# A helical minibinder on the strands of a cupin domain

Let's begin with a phenylalanine, its ring lying among valines and leucines on a sheet of beta strands. It belongs to our target, the (S)-ureidoglycine aminohydrolase cupin domain-containing protein from Mycobacteriales.

Here is the target sequence, possibly one domain of that protein: MTSTHPQPAPHQDSVVVPDVTLDHKALPDELVVDGSPTTAHQALSSLSGLTIGVWEHTQGTSRDVEADEVFFVVDGQGTLEFEDDSPAVDLRPGTLVRLHAGQRTVWTVRETLRKIYIS

And here is our starting minibinder, 72 residues long: MTPQQRRDAAKVEQMLRIIAAINGGPTEQAEQLAEEIARLLMSPDGGVREMARLFLRFILEFMDRNYPEYFQ

In silico complex, binder last:
């Protein structure tokens, strides 16, 4: 992962998700559990109150409070845990997850994770 | 069901079969996810339906590119 420059927007309705360059920022200290993870996201399309986008989380552990969302992992490796003791989810390419608004989560990322999402 | 709804349902089923193959069997998370995508595809809001189709297309394109053996 070394793409750091603006690139031409994808044409038409065709998007190559693995090639999208994302602008990472450090997480606020209160959300960091371990390491120095960064995240990035970019909306790809928005209509009727929904957004499809790409999100990345580098190595490290963070906490979050989720919104209603469906996501699909396209790259990376990690574990998603839930505060309510629901079973943890192994995150790897091909993993699909439904998140519910208000879920409190912990993301342990071991290899930079990239997902596509709709929320 | 309309012809579009039938095509949408077939794509969701295709996604679910491929996810199961990748994971070595069906999973509760994959089934819940497929049900949610199917629900969005049945929304009375046409924009919501189109966004759900676009999302499903992105997933299937990723699978075709990275797991082509499951696309006949």
């Amino acid at each position: 992962m070394t793409s750091t420059h603006p690139q031409p927007a994808p044409h038409q309705d065709s998007v190559v998700v693995p090639d999208v360059t994302l602008d990472h920022k450090a997480l606020p200290d209160e959300l960091v559990v371990d390491g120095s993870p960064t995240t990035a996201h970019q909306a790809l399309s928005s209509l009727s109150g929904l957004t499809i986008g790409v999100w990345e989380h580098t190595q490290g552990t963070s906490r979050d409070v989720e919104a209603d969302e469906v996501f699909f992992v396209v790259d990376g490796q990690g574990t998603l845990e839930f505060e309510d003791d629901s079973p943890a989810v192994d995150l790897r390419p091909g993993t699909l997850v439904r998140l519910h608004a208000g879920q409190r989560t912990v993301w342990t990322v071991r290899e930079t994770l990239r997902k596509i999402y709709i929320s | 069901m309309t012809p579009q709804q039938r095509r949408d349902a077939a794509k969701v089923e295709q996604m679910l079969r491929i996810i199961a193959a990748i994971n070595g069997g069906p999973t509760e998370q994959a089934e819940q996810l497929a049900e949610e995508i199917a629900r969005l595809l049945m929304s009375p809001d046409g924009g919501v339906r189109e966004m759900a189709r676009l999302f499903l297309r992105f997933i299937l394109e990723f699978m075709d590119r990275n797991y082509p053996e499951y696309f006949q």

Every structure and every effect on binding here is computed, reflecting a prediction model's view of the interface, and none is measured.

The binder's third helix crosses that phenylalanine, Phe72, while its first helix meets target Leu96 and its second meets target Arg98. Each design is built from, and compared with, the best so far, which I'll call the working design.

## The third helix and the loop beyond it

Our first change, p.Phe55Val, is predicted to destabilize the complex. Binder Phe55, on the third helix, nestles among target Ile52, Val70, Phe71, Ile116, Tyr117 and Ile118. With valine, the model cannot place the binder reliably. Probably this short, branched side chain leaves a hydrophobic pocket unfilled. We keep the starting design.

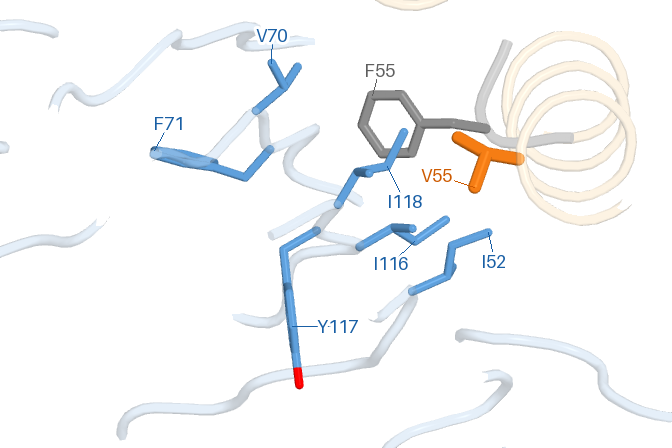
Here is p.Phe55Val, old side chain gray and new orange, with target residues including Ile52, Val70 and Ile118 in blue. Throughout, dashed lines are the polar contacts of just the one model drawn; the text counts only contacts that most of the models share.

With p.Tyr67Trp, the design ranks far higher. In the loop after the third helix, binder Tyr67 hydrogen-bonds to the backbone of target Pro93. Tryptophan gives up that bond and rests against target Gly94. Glycine leaves its backbone exposed, which may suit a broad, flat ring. This becomes the working design.

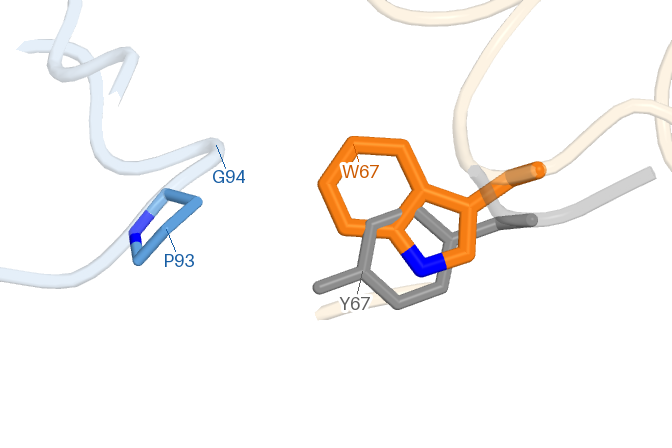
The change p.Tyr67Trp is shown beside target Pro93 and Gly94.

Next, p.Phe55Pro is strongly disfavored by the calculation. The ring that reaches target Ile52, Val70 and Ile118 is gone, and no dependable binding arrangement emerges. Proline also lacks the backbone amide hydrogen a helix uses, so it may distort the helix while emptying the pocket. Phe55 stays.

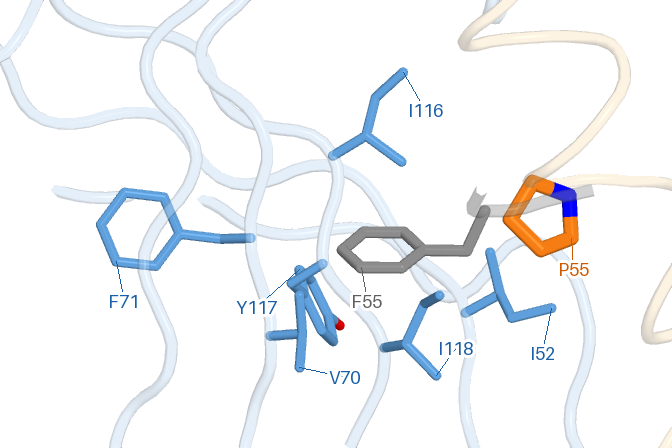
We see p.Phe55Pro among target Ile52, Val70, Ile116 and Ile118.

The pair p.Phe55Val/p.Phe62Leu comes out far behind in the prediction and is dropped. Binder Phe62 normally lies against target Phe72, Val74 and Pro93, so the helix loses rings at separate patches, and its placement becomes uncertain. We can't assign the larger loss to leucine, because our earlier valine design also lacks Trp67.

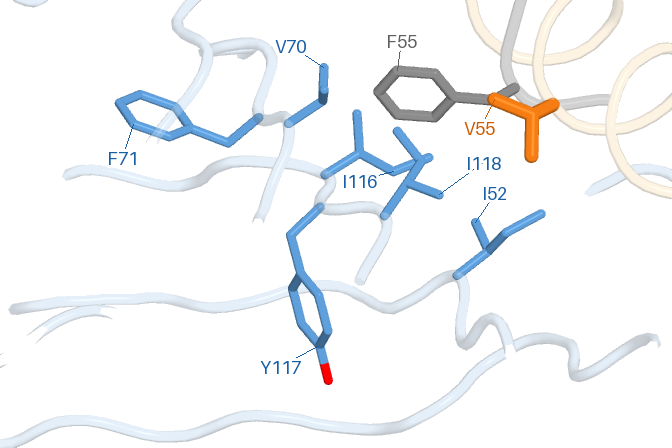
This view shows p.Phe55Val with target Ile52, Val70 and Tyr117.

Now p.Gln32Glu/p.Glu61Asp is expected to enhance affinity greatly. On the binder's second helix, Gln32 has no consistent partner, whereas glutamate grazes target Arg98 and His100. On the third, shortening Glu61 moves a faint contact from target His11 and Val15 to Val16. Elsewhere, binder Gln29, Glu36 and Phe55 gain contact with target Val89, Val70 and Phe71, respectively.

Extra negative charge near the arginine may help, as may better seating overall, but neither change is tested alone. Both join Trp67 in the working design.

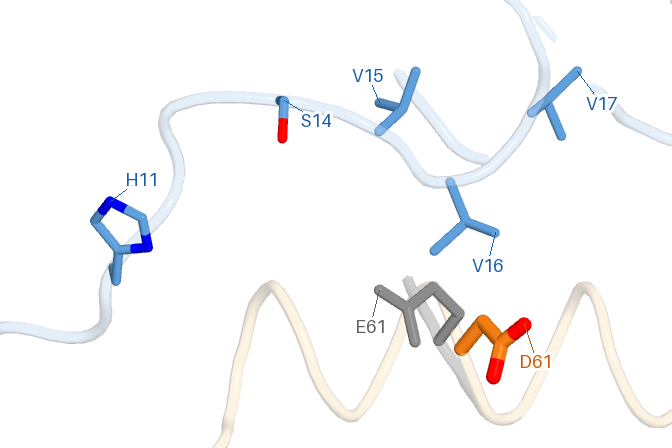
The change p.Glu61Asp appears near target His11, Val15 and Val16.

Take p.Met51Tyr/p.Phe55Ile, which ranks far lower. Binder Met51, on the third helix, fits along target Ser45 to Leu47 and Leu50 to Ile52. After both changes, the model finds no convincing fit. A rigid tyrosine might crowd that groove, or isoleucine might underfill the neighboring pocket. We keep neither.

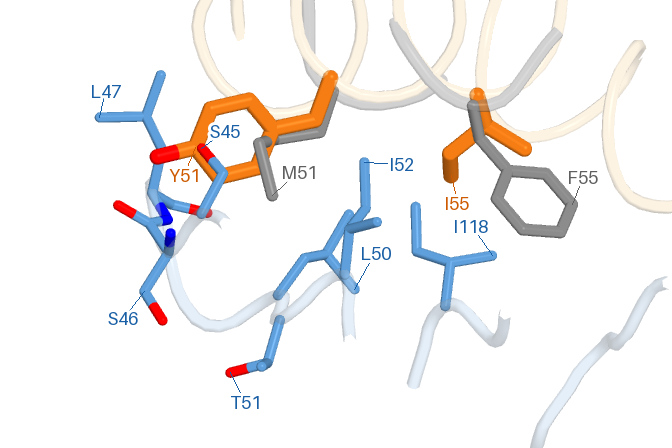
The p.Met51Tyr/p.Phe55Ile variant is laid onto the earlier design's pose, by target Leu47, Leu50, Ile52 and Ile118.

The change p.Trp67Tyr is predicted to destabilize the complex substantially. Tryptophan here only brushes target Pro93 and Gly94, and tyrosine restores the hydrogen bond to the Pro93 backbone. Binder Leu33 gains target Arg98, while binder Ile59 loses target Leu96. These shifts hardly explain so large an effect, though the broader ring again seems worth more than the bond. Trp67 stays.

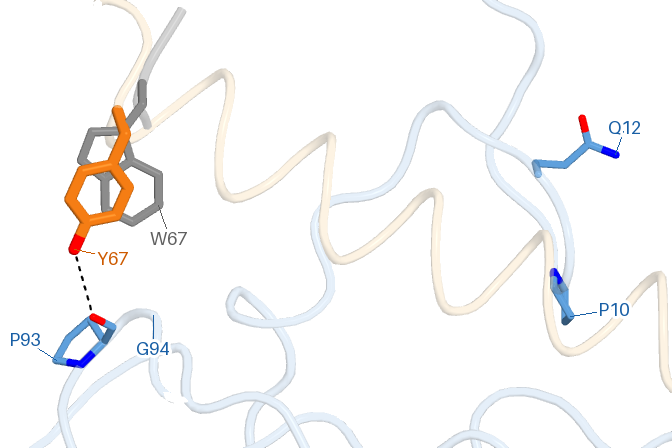
Here p.Trp67Tyr is drawn with target Pro10, Gln12, Pro93 and Gly94.

With p.Phe62Lys, we expect sharply reduced affinity. Lysine still reaches target Phe72 and Val74, as the ring does; meanwhile binder Trp67 settles onto target Pro93, and binder Glu36 leaves target Val70. Notice that keeping the same neighbors can hide a chemical mismatch: a charge on this oily patch probably sheds water without compensation. We retain Phe62.

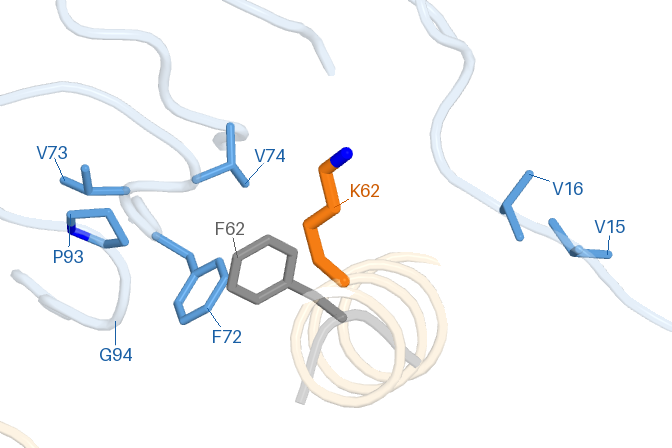
We see p.Phe62Lys against target Phe72, Val74 and Pro93.

## The second helix and its neighbors across the sheet

The calculation rates p.Ala30Ile about level with the working design. Binder Ala30 touches target Leu96, yet the larger isoleucine finds no lasting partner. Contacts shuffle nearby, with binder Ile22 gaining target Gly94 and binder Leu33 trading target Val70 for Arg98, among other shifts. The added bulk seems to buy nothing, so alanine stays.

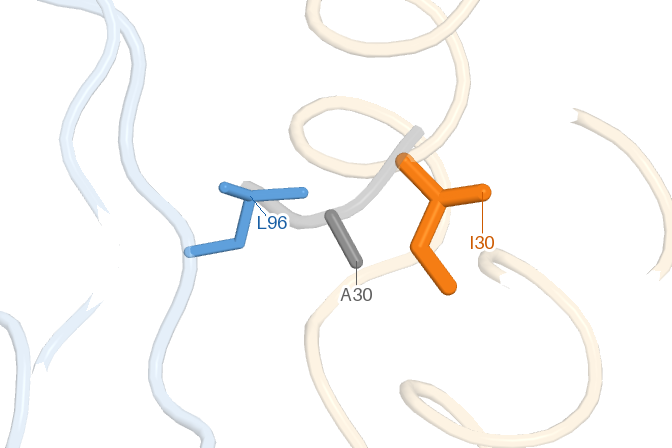
The change p.Ala30Ile is shown next to target Leu96.

Moving along the helix, p.Glu36Trp comes out behind in the prediction. Binder Glu36 leans on target Val70 and forms a salt bridge with Arg98. Tryptophan keeps both neighbors and reaches target Ile118, but cannot pair with a charge. Binder Glu32 takes over the bridge, while binder Gln29, Phe55 and Ile59 each lose some packing. Perhaps the bulky ring unsettles the fit. We keep Glu36.

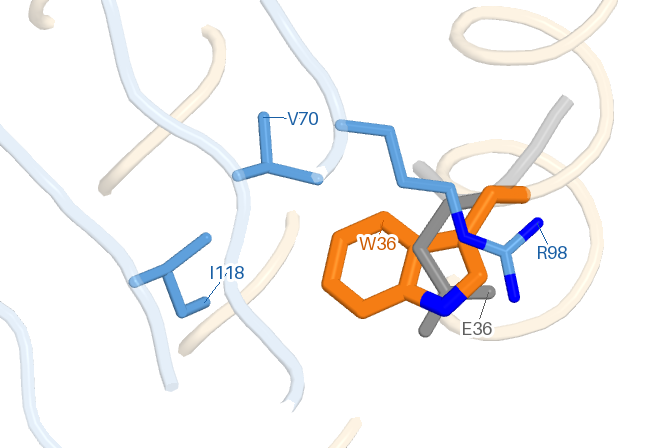
Here is p.Glu36Trp with target Val70, Arg98 and Ile118.

The combination p.Phe55Ile/p.Ile59Asn is heavily disfavored by the calculation and is set aside. Binder Ile59, a helical turn from Phe55, covers target Phe72 and Leu96. The new design has no trustworthy docked position. A polar amide on that hydrophobic surface and the missing ring are both plausible causes, and we can't separate them.

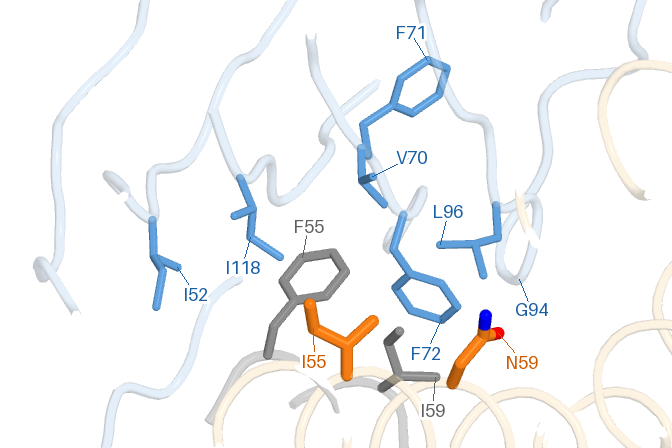
The pair p.Phe55Ile/p.Ile59Asn appears among target Ile52, Val70, Phe72 and Leu96.

Now consider p.Leu33Gly/p.Phe58Leu, which is predicted to stabilize the complex. Binder Leu33 presses against target Val70, Leu96 and Val97, whereas glycine merely skims Val70, Leu96 and Arg98. On the third helix, Phe58 touches target Ile52, and leucine instead meets Val15 and Val16 in a target loop.

Binder Ile19, Ile37 and Trp67 gain packing with target Phe72, Val70 and Pro93, respectively, although binder Phe55 loses target Phe71 and binder Ile59 loses target Leu96. Smaller side chains may let the helices settle differently, but the credit belongs to the pair. Both enter the working design.

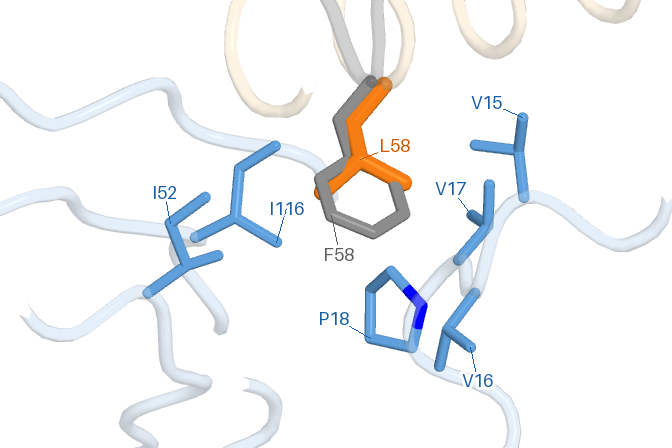
This view shows p.Phe58Leu with target Val15, Val16 and Ile52.

## Around Phe72 and the flanking loops

The change p.Ile59Leu leaves predicted affinity essentially unchanged. Either isomer contacts target Phe72, suggesting that this hydrophobic spot tolerates different branching. On the first helix, binder Asn23 loses a hydrogen bond to target Arg92 without an evident net cost. Ile59 remains.

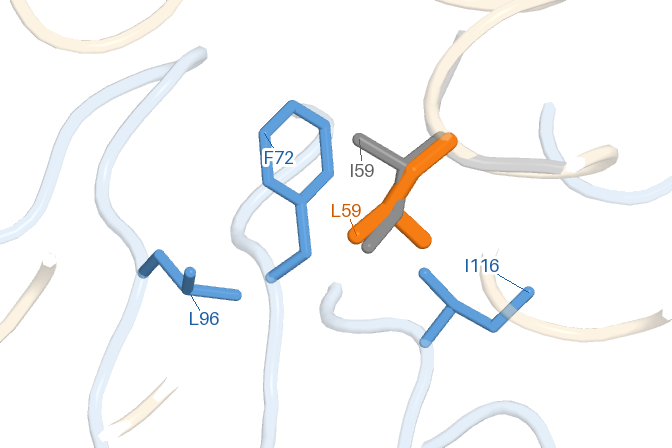
We see p.Ile59Leu beside target Phe72, Leu96 and Ile116.

With p.Phe55Tyr/p.Leu58Ile, the design ranks about the same. Tyrosine preserves the ring's pocket contacts and adds hydrogen bonds to the backbone of target Val70, Phe72 and Ile116. Isoleucine keeps target Val15 and exchanges Val16 for Val17. The new bonds may only repay the cost of burying a hydroxyl, or the changes may offset each other. Neither is carried forward.

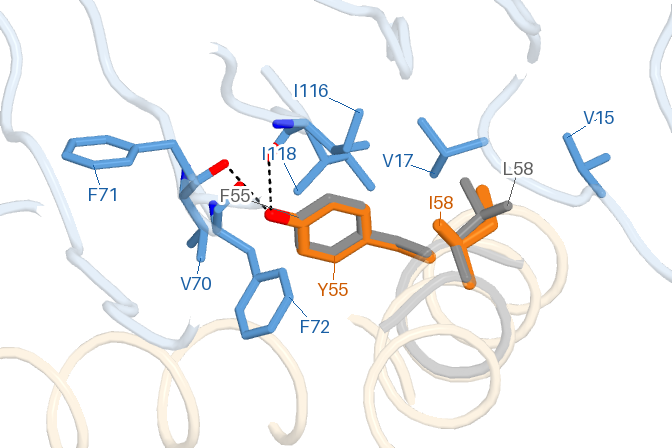
Here p.Phe55Tyr/p.Leu58Ile is drawn with target Val15, Val17, Val70, Phe72 and Ile116.

Next, p.Asn23Gln/p.Met51Ala comes out roughly even in the prediction. Binder Asn23 hydrogen-bonds to target Arg92 and the Gly94 backbone, while glutamine makes only glancing contact there. Alanine retains target Leu47 and Leu50 but gives up the rest of methionine's groove, and binder Phe55 regains target Phe71. The contacts don't explain why these losses cost so little. The working design stands.

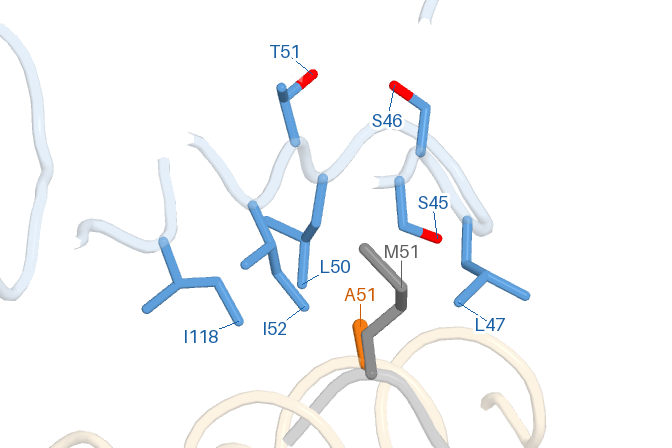
The change p.Met51Ala is shown along target Ser45, Leu47, Leu50 and Ile52.

The calculation has no real preference for or against p.Ala30Gly/p.Phe62Trp. Glycine, like alanine in this design, only grazes target Leu96. Tryptophan keeps target Phe72 and Val74 and extends to Pro93. Binder Trp67 gains target Gly94 as binder Ile19 loses Phe72, so gains and losses may balance. We adopt neither change.

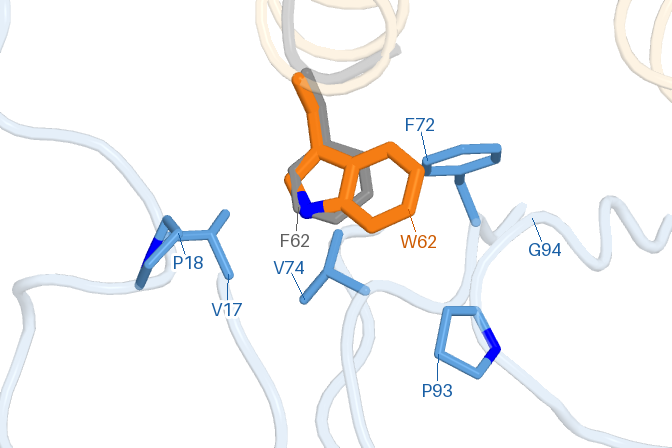
This view shows p.Phe62Trp near target Phe72, Val74, Pro93 and Gly94.

On its own, p.Phe62Trp ranks level with the working design. The larger ring adds target Val17 and Pro93 to Phe72 and Val74, and binder Trp67 again meets target Gly94. Phenylalanine presumably covers the useful part of this patch already, and it stays.

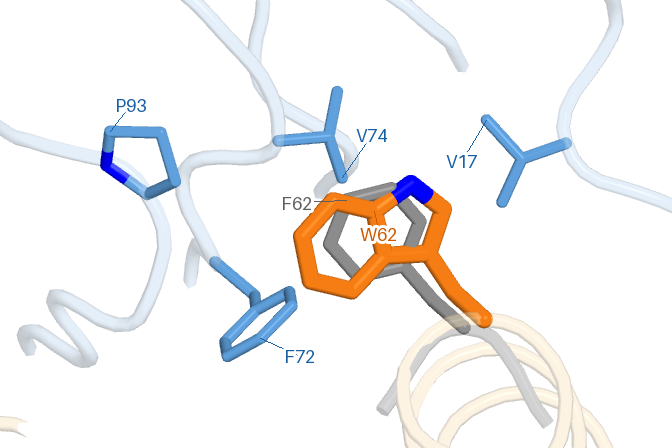
Here is p.Phe62Trp among target Val17, Phe72, Val74 and Pro93.

For p.Phe62Trp/p.Trp67Tyr, expected affinity is about unchanged, and neither change is kept. Binder position 67 loses its hold on target Pro93, while Trp62 spans target Phe72, Val74, Pro93 and Gly94. Remember that tyrosine ranks far below tryptophan in our earlier comparisons. Trp62 may compensate by covering the same target loop, although the binder now also differs at positions 33 and 58.

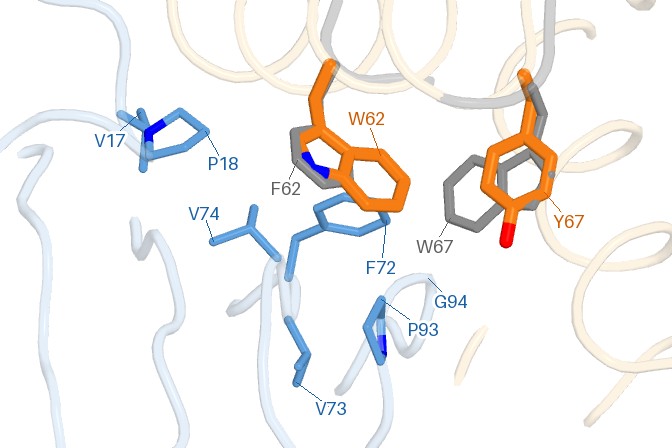
The pair p.Phe62Trp/p.Trp67Tyr appears with target Phe72, Val74, Pro93 and Gly94.

## The whole interface

The best design overall carries p.Gln32Glu/p.Leu33Gly/p.Phe58Leu/p.Glu61Asp/p.Tyr67Trp. It ranks far higher than the start, and its interface is confidently predicted.

Here is its sequence: MTPQQRRDAAKVEQMLRIIAAINGGPTEQAEEGAEEIARLLMSPDGGVREMARLFLRLILDFMDRNWPEYFQ

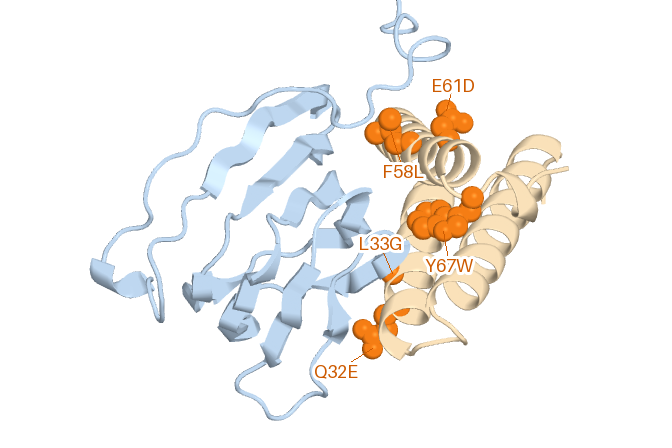
The whole complex shows the target in pale blue and the binder in pale orange, with side chains that differ from the start as orange spheres.

So what does this target want? The predictions favor a hydrophobic helix face with an aromatic ring at binder position 55, phenylalanine or apparently tyrosine, among target Ile52, Val70 and Ile118. Over target Phe72, they accept isoleucine or leucine at binder position 59, and phenylalanine or tryptophan at 62. They favor tryptophan near target Pro93 and Gly94, supplied from position 67 or perhaps 62.

At the rim, they favor binder Glu36 opposite target Arg98. Binder Glu32 with Asp61, and the smaller Gly33 with Leu58, are supported only as pairs. The calculations advise against valine or proline at 55, and against both combinations with isoleucine there, as well as lysine at 62 and tryptophan at 36. Throughout, they seem to reward matching each patch's shape and chemistry more than simply touching more of the target.